Designing a minibinder against the sigma factor SigI

The target, RNA polymerase sigma factor SigI or a portion of it: MSANQMTLGGAFNIPLENNISQVQQGNEILRNSIIESYKPFIKKVVSKVCNRFIDQTMDEFSVGLVAFNEAINQYQNGQGSKFLTFADMVIRRRIIDFIRKESRQVRHIYLDQTKPSDENTMEESFIEQQAAIDHYEEQRRIQERTEQIESYRALLLDYGITFDVLSKHCPKHADARENAKVSAKLLVEHKELVAYLKKKKQLPIKDLLQFVSCSRKTIERNRKYIIALALIYIGGFSALRSYIEPEMETVQ

The starting binder, 92 residues long: MSYLSDDMLDFLEYILEYLMYFDDDFDDFDDDDDDDDFDDDDLDFLDDLIDDLKNGDSTGLFFFLLAVAFGKDKYKKKLKKLFKKFLKKLKK

Predicted starting complex, target first:
Amino acid sequence: MSANQMTLGGAFNIPLENNISQVQQGNEILRNSIIESYKPFIKKVVSKVCNRFIDQTMDEFSVGLVAFNEAINQYQNGQGSKFLTFADMVIRRRIIDFIRKESRQVRHIYLDQTKPSDENTMEESFIEQQAAIDHYEEQRRIQERTEQIESYRALLLDYGITFDVLSKHCPKHADARENAKVSAKLLVEHKELVAYLKKKKQLPIKDLLQFVSCSRKTIERNRKYIIALALIYIGGFSALRSYIEPEMETVQ
Amino acid sequence: MSYLSDDMLDFLEYILEYLMYFDDDFDDFDDDDDDDDFDDDDLDFLDDLIDDLKNGDSTGLFFFLLAVAFGKDKYKKKLKKLFKKFLKKLKK
Repeated sequence: MSANQMTLGGAFNIPLENNISQVQQGNEILRNSIIESYKPFIKKVVSKVCNRFIDQTMDEFSVGLVAFNEAINQYQNGQGSKFLTFADMVIRRRIIDFIRKESRQVRHIYLDQTKPSDENTMEESFIEQQAAIDHYEEQRRIQERTEQIESYRALLLDYGITFDVLSKHCPKHADARENAKVSAKLLVEHKELVAYLKKKKQLPIKDLLQFVSCSRKTIERNRKYIIALALIYIGGFSALRSYIEPEMETVQ
Repeated sequence: MSYLSDDMLDFLEYILEYLMYFDDDFDDFDDDDDDDDFDDDDLDFLDDLIDDLKNGDSTGLFFFLLAVAFGKDKYKKKLKKLFKKFLKKLKK
């Protein structure tokens, strides 16, 4: 029978420090569970030290992961600090050491403009540059997504709409949600309705009713939801659009 | 699990990484605050989200995740607990 059958149930009702003690006593299943659960913490600490976003494929994350595992082994309960405070310090120290070691290696770069005479060095540098480019591009996509979400949030505030309200007032029935999506798309397809929406910060309900198959009361009840969907299309939030449309309903 | 599209799985992973990366309170999961109780409305909301996903409609989840990560501070603590419960339901 599994000791942790459903979740990290021990993690919810037992202080982390007690779990660390069990890991130190040889519970390797629990060790792996803790490390997996705390990968986001490791990313946060490593990213702060490196002053950039770090994903799980990067060397810096691997260094942080090893450091977190060492913190598990080294932690002494009763030294006055909680485990995560101690782990943060261990990770930061190891990342700083990693960065300094990398800087010394970079300082050995020779300024030979006539040729890269060492083919192995050239192939290794090319492979490393491609890996760095791939990681950088992933970081850029994540940052762009965050920037779009923050711009969308700010735009919604101009209409008196918040994410909390949208979460709470999402239409409950599938047909109501589909009608709201259709209503938003129809609004966006008519430039005069879009202009009214942008100018008045309100749905042009009277004119919109000419195109939809639901009642005025239904549109008014869901007006914030319809506006929010329409603004994703109008505002050019391409990263957000895929999350609310099936693949087969791609843009015109 | 199999009812999440690749795009929605990517968004869910993005939201998790954002919360751990930018939300100082989220990564201090200390479950001393147990309220073992989500009321029936909370559980119904989560069941509705999962039912919607099974019918191919991720819009409710999309706005829920935005509220969890980017919503008003006064609701975020409750929403984060609800989000953790949602994640447990997905693992089944």

The site is mostly helical. Binder helix 3 rests against a hydrophobic surface that includes target I149, F163, L166, Y225, L229 and I244, while helix 1 runs past target I142, R145 and Y243. Binder aspartates pair with target R145, K172, R177 and K181. All structures here are modelled, and the effect of each sequence change is inferred from those models rather than measured.

What happens when the starting design, our initial running best, receives D10Y and Y21H? Prediction: binding is about unchanged, and the running best stays. In helix 1, D10 forms a salt bridge with target R145, whereas tyrosine only grazes it. Position 21 makes no lasting contact before or after. The binder shifts, and the salt bridge appears dispensable in this setting.

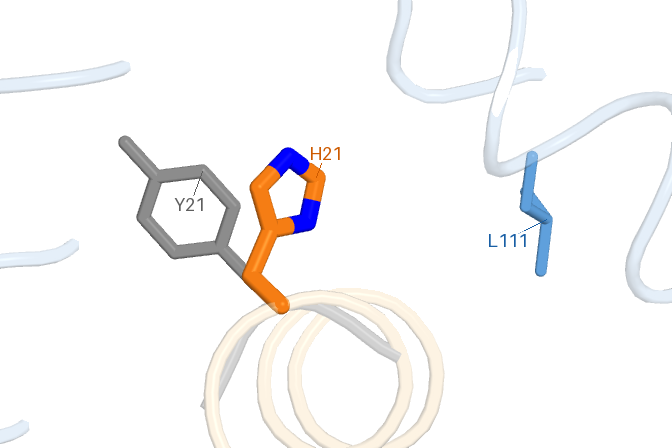
Y21H near target L111, with the old side chain gray, the new one orange and target residues blue. Throughout, dashed lines are the polar contacts of just the one model drawn; some don't hold up in repeat predictions, and the text doesn't count them.

How does a candidate with M20Y, F63Q and A67D fare? Prediction: binding is much weaker, and the model cannot place the binder reliably. M20 has no regular target partner, but in helix 3, F63 nestles among target L166, Y225, A228 and L229, and A67 meets target F163. Burying an amide and a charge against these largely nonpolar partners is probably costly.

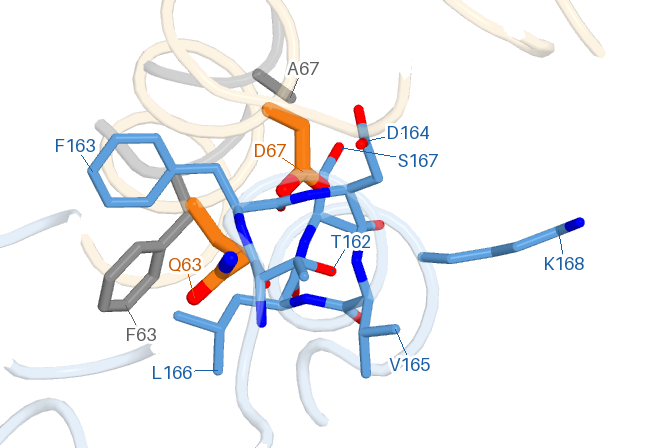
F63Q and A67D beside target F163, D164, L166 and S167.

What about L19Y, L66F and F70Y? Prediction: much weaker binding, with no dependable docked structure. L19 lies outside the interface, while L66 and F70 of helix 3 share target I149 and F163. A larger side chain at 66 or an added hydroxyl at 70 may disturb a close fit.

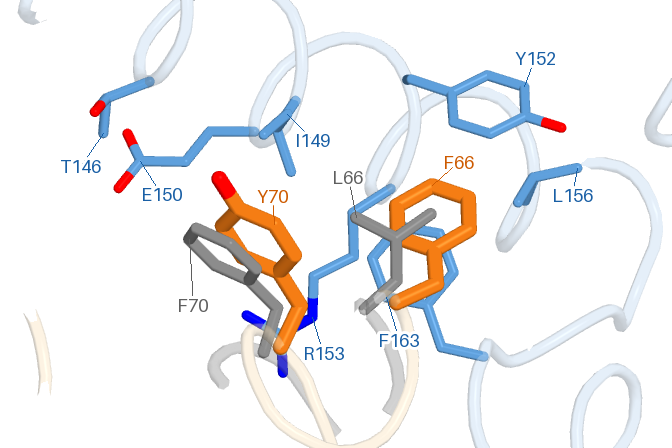
L66F and F70Y among target I149, Y152, R153 and F163.

What follows from F62P, F70K and K88E? Prediction: binding weakens sharply, leaving the binder's placement uncertain. F62 normally sits among target I232, L240, Y243 and I244. Proline removes that ring and tends to break helices, while lysine at 70 brings charge to a hydrophobic contact. Either could be responsible; K88 has no lasting contact to lose.

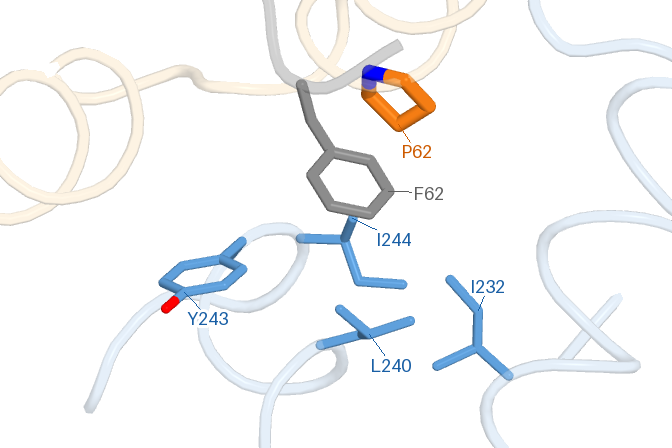
F62P with target I232, L240, Y243 and I244.

How do M8L, F11I and D30E compare? Prediction: this candidate binds more weakly. M8 and F11 in helix 1 both lean on target Y243. Isoleucine keeps that contact, but leucine hardly reaches, and loop position 30 stays uninvolved. The binder moves, separating its F62 from target I232 and bringing its E13 near the like-charged target E138, which may explain the decline.

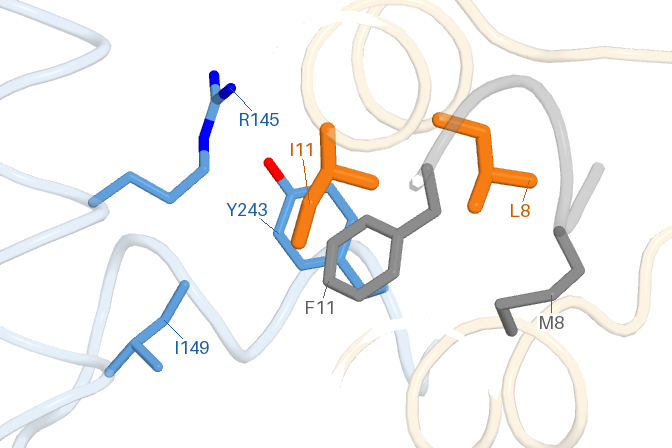
M8L and F11I near target R145, I149 and Y243.

What do D31N and L66H do? Prediction: binding is far weaker, and no trustworthy arrangement emerges. Loop residue D31 makes no steady contact, so suspicion falls on position 66. A polar ring probably suits target I149 and F163 less well than leucine does.

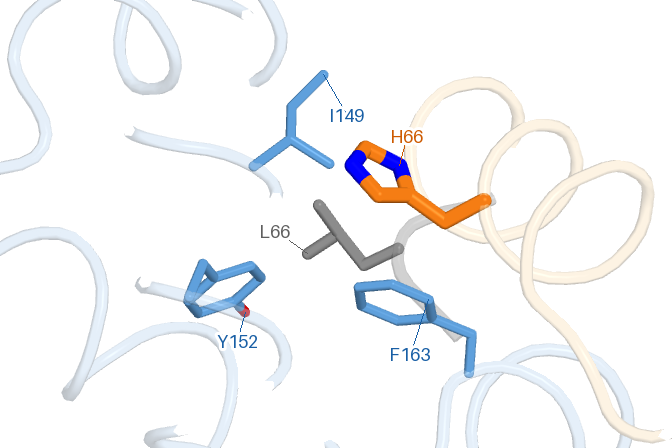
L66H beside target I149, Y152 and F163.

Suppose helix 3 takes S58H, F64V and F70L? Prediction: weaker binding. Histidine loses the serine's hydrogen bond to the backbone of target Y243, and valine gives up a faint touch on target S167. Leucine at 70 retains target F163 but loses target I149 and the backbone hydrogen bond to target R153. Binder Y14, F62 and F63 also shed contacts, suggesting a looser fit overall.

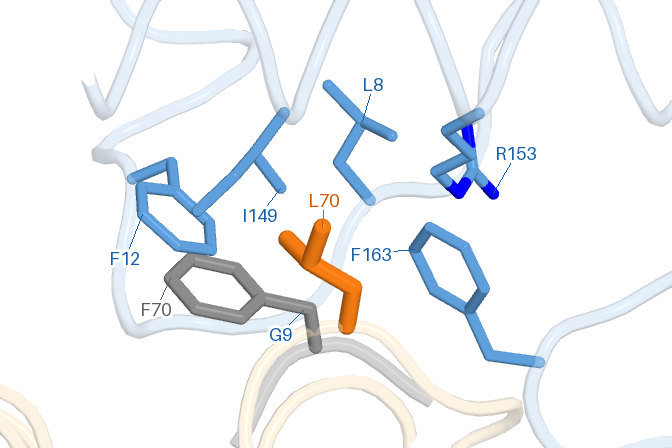
F70L with target I149, R153 and F163.

Where do D10E, D48Q and F63G lead? Prediction: to much weaker binding, without a reliable model of the complex. Glutamate preserves the charge facing target R145, but glutamine in helix 2 cannot keep the salt bridge to target K172. Glycine removes the whole ring that meets target L166 and Y225 and tends to destabilize helices, making it the likeliest culprit.

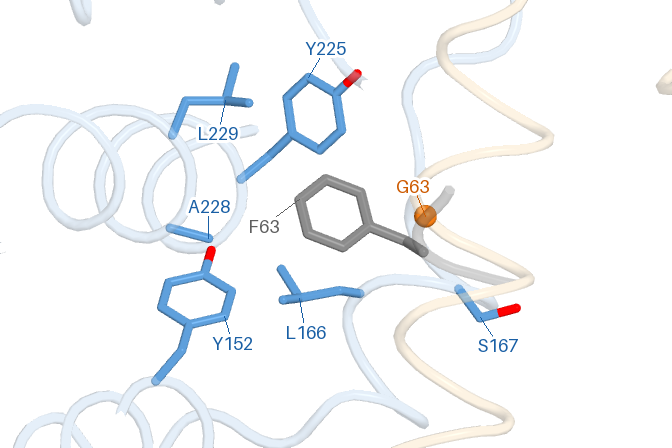
F63G among target L166, Y225, A228 and L229.

What is the effect of M20F, D52W and D57N? Prediction: binding weakens. D52 in helix 2 and D57 in the following loop form salt bridges with target R177, and D57 also with target K181. Tryptophan merely brushes target S167, asparagine trades its salt bridges for a hydrogen bond to target R177, and position 20 remains unengaged. Despite a few gains elsewhere, this basic patch seems to prefer acidic partners.

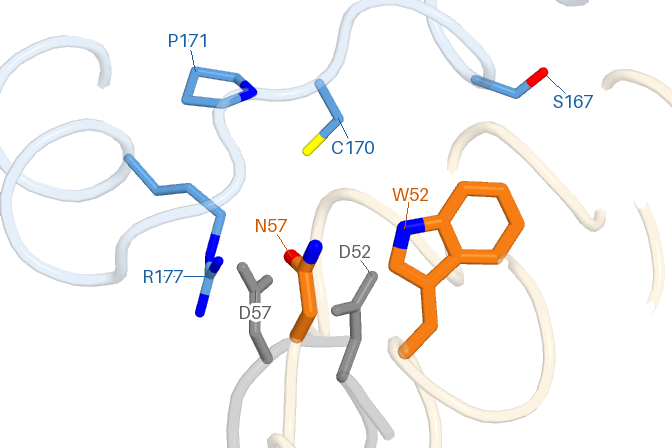
D52W and D57N near target S167, C170, P171 and R177.

How does the design respond to Y14F, F45S and K91F? Prediction: binding is stronger, and this candidate becomes the running best. In helix 1, phenylalanine keeps the tyrosine's contacts with target I142, R145 and I149 but drops its hydrogen bond to target T146. Serine at 45 loses a marginal touch on target S167, and position 91 has no partner either way. The binder resettles, but these contacts do not explain the gain or single out a substitution.

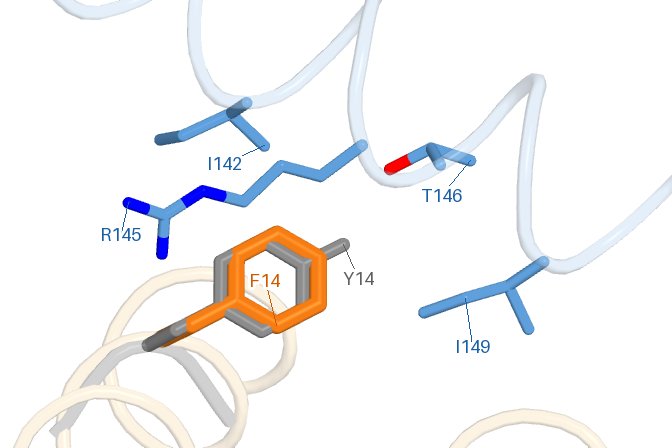
Y14F with target I142, R145, T146 and I149.

Building on that design, what do M1Y and G71Q bring? Prediction: weaker binding. Position 1 still makes no steady contact. In the loop after helix 3, glutamine reaches target D164 and hydrogen bonds to its backbone, where glycine scarcely touched. However, binder K72 loses its hold on that residue, and binder F70 its backbone bond to target R153. The new bond seems to come at its neighbors' expense.

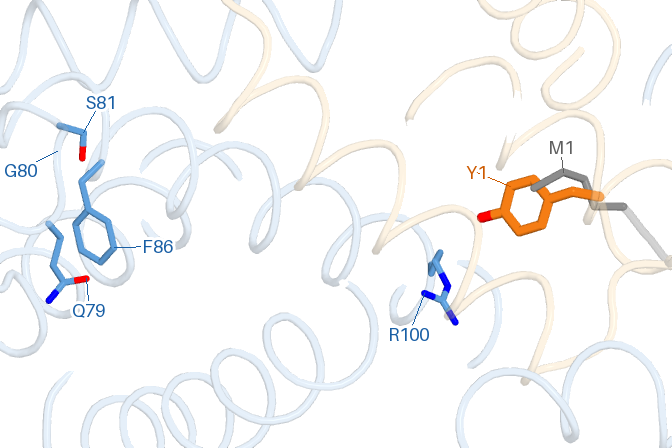
M1Y near target Q79, S81, F86 and R100.

What if the substitutions are E17Y, Y18M and F70L? Prediction: a large drop in binding strength. In helix 1, position 17 escapes the like charge of target E138 but leaves target I142, and position 18 loses its light touch on target T146. Leucine at 70 keeps only target F163, giving up target T146, I149 and R153. It probably cannot span the surface that phenylalanine covers.

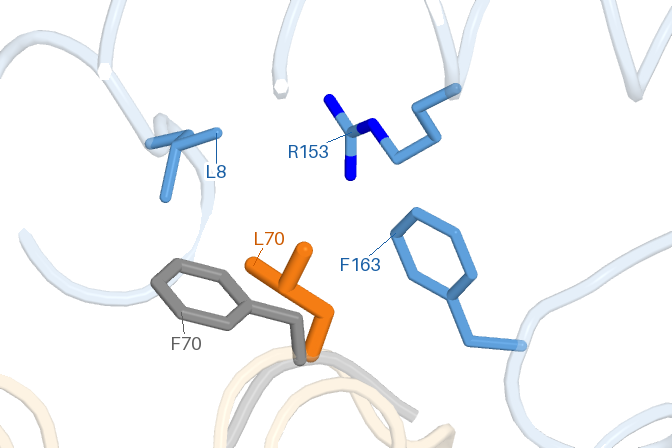
F70L beside target R153 and F163.

And F70V, K72Y and L79T? Prediction: this candidate binds far more weakly. Valine touches target R153 and F163 but loses target T146, I149 and the backbone hydrogen bond. Tyrosine in the loop forfeits the lysine's backbone bond to target D164 and its contact with target T162, while threonine in helix 4 drops a slight touch on target D164. This end of the interface appears to loosen.

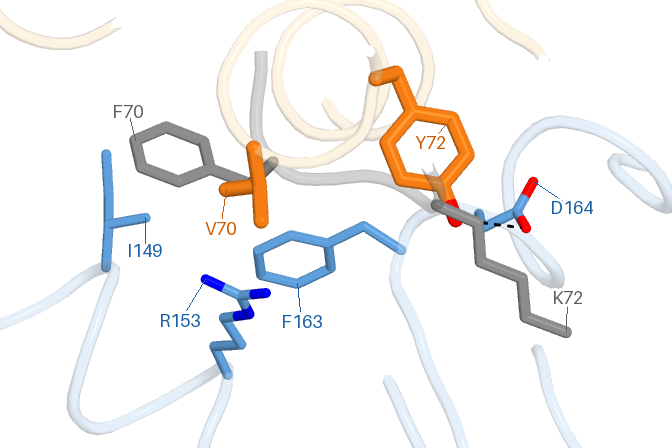
F70V and K72Y with target I149, R153, F163 and D164.

What comes of T59L and G60N at the start of helix 3? Prediction: stronger binding, so both are carried into the running best. Leucine gives up the threonine's hydrogen bond to target K181 and its contact with target Y225, but lies against target K181, L229 and I244. Asparagine, where glycine only skimmed target C170, meets target C170 and R177 and hydrogen bonds to the backbone of target P171. Binder Y18 and Y21 gain contacts too, though binder D57 loses its salt bridge to target K181. Fuller packing plausibly outweighs the losses, but neither substitution is tested alone.

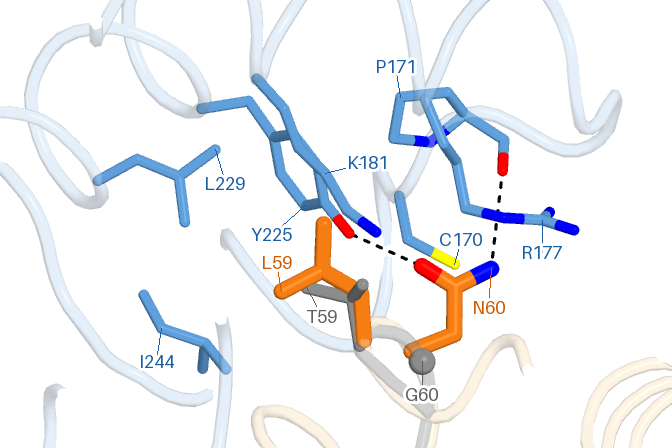
T59L and G60N among target C170, P171, R177, K181, L229 and I244.

Against this running best, how do D57Q, F63L and K85Q do? Prediction: binding is much weaker. Glutamine at 57 loses the salt bridge to target R177. Leucine at 63 keeps target Y225 but lets go of target L166, A228 and L229, suggesting that being hydrophobic is not enough there. Position 85 in helix 4 stays out of contact.

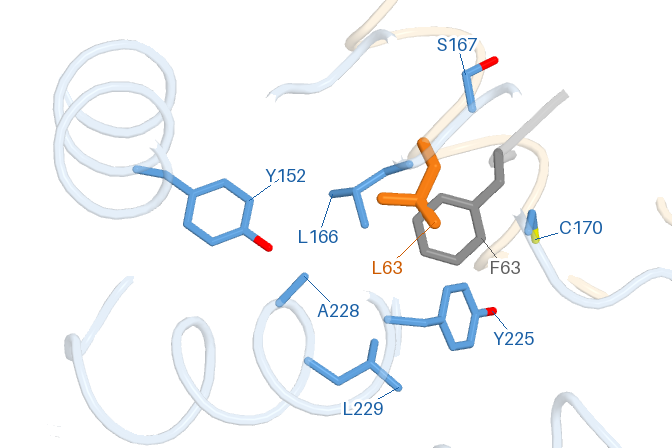
F63L with target L166, Y225, A228 and L229.

What results from D57L, L59M and Y75L? Prediction: binding falls steeply, and the model finds no convincing placement. Leucine at 57 cannot form a salt bridge with target R177, methionine replaces the branched side chain against target L229 and I244, and helix 4 loses the ring resting on target D164. The lost charge fits the other results at 57, though any of the three may contribute.

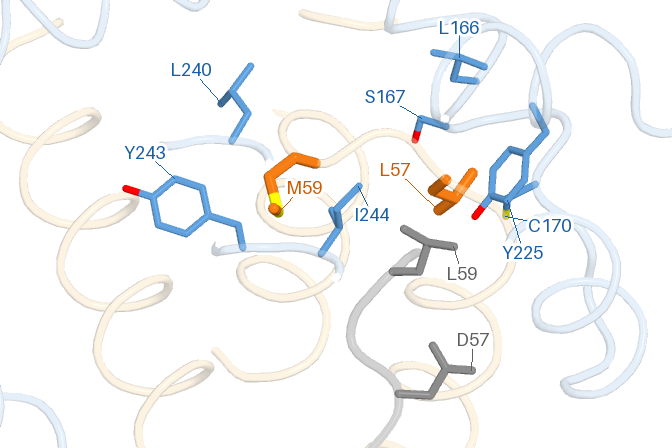
D57L and L59M near target L166, C170, Y225 and I244.

The best design overall carries Y14F, F45S, T59L, G60N and K91F. Its interface is modelled with confidence, and its predicted binding is stronger than the starting design's.

Its sequence: MSYLSDDMLDFLEFILEYLMYFDDDFDDFDDDDDDDDFDDDDLDSLDDLIDDLKNGDSLNLFFFLLAVAFGKDKYKKKLKKLFKKFLKKLFK

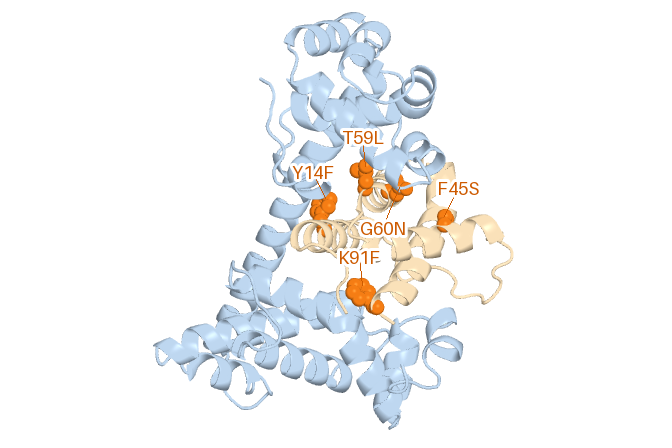
The final complex, with the target pale blue, the binder pale orange and side chains that differ from the start as orange spheres.

Because substitutions come in groups, lessons about single positions remain inferences. The predictions favor a hydrophobic face on binder helix 3: phenylalanines at 62, 63 and 70, leucines at 59 and 66, and alanine at 67, covering target I149, F163, L166, L229, I232 and I244. They favor asparagine at binder position 60 beside target P171, and aspartates at 52 and 57 facing target R177. On helix 1, the preferred design uses aromatic rings at 11, against target Y243, and at 14, against target I142 and I149, while the salt bridge from binder D10 looks less important.

The predictions argue against charged or polar side chains, glycine or proline on that hydrophobic face, and against shrinking binder F63 or F70 or enlarging binder L66. They also discourage neutralizing binder D57 or disturbing the loop that holds binder K72 against target D164.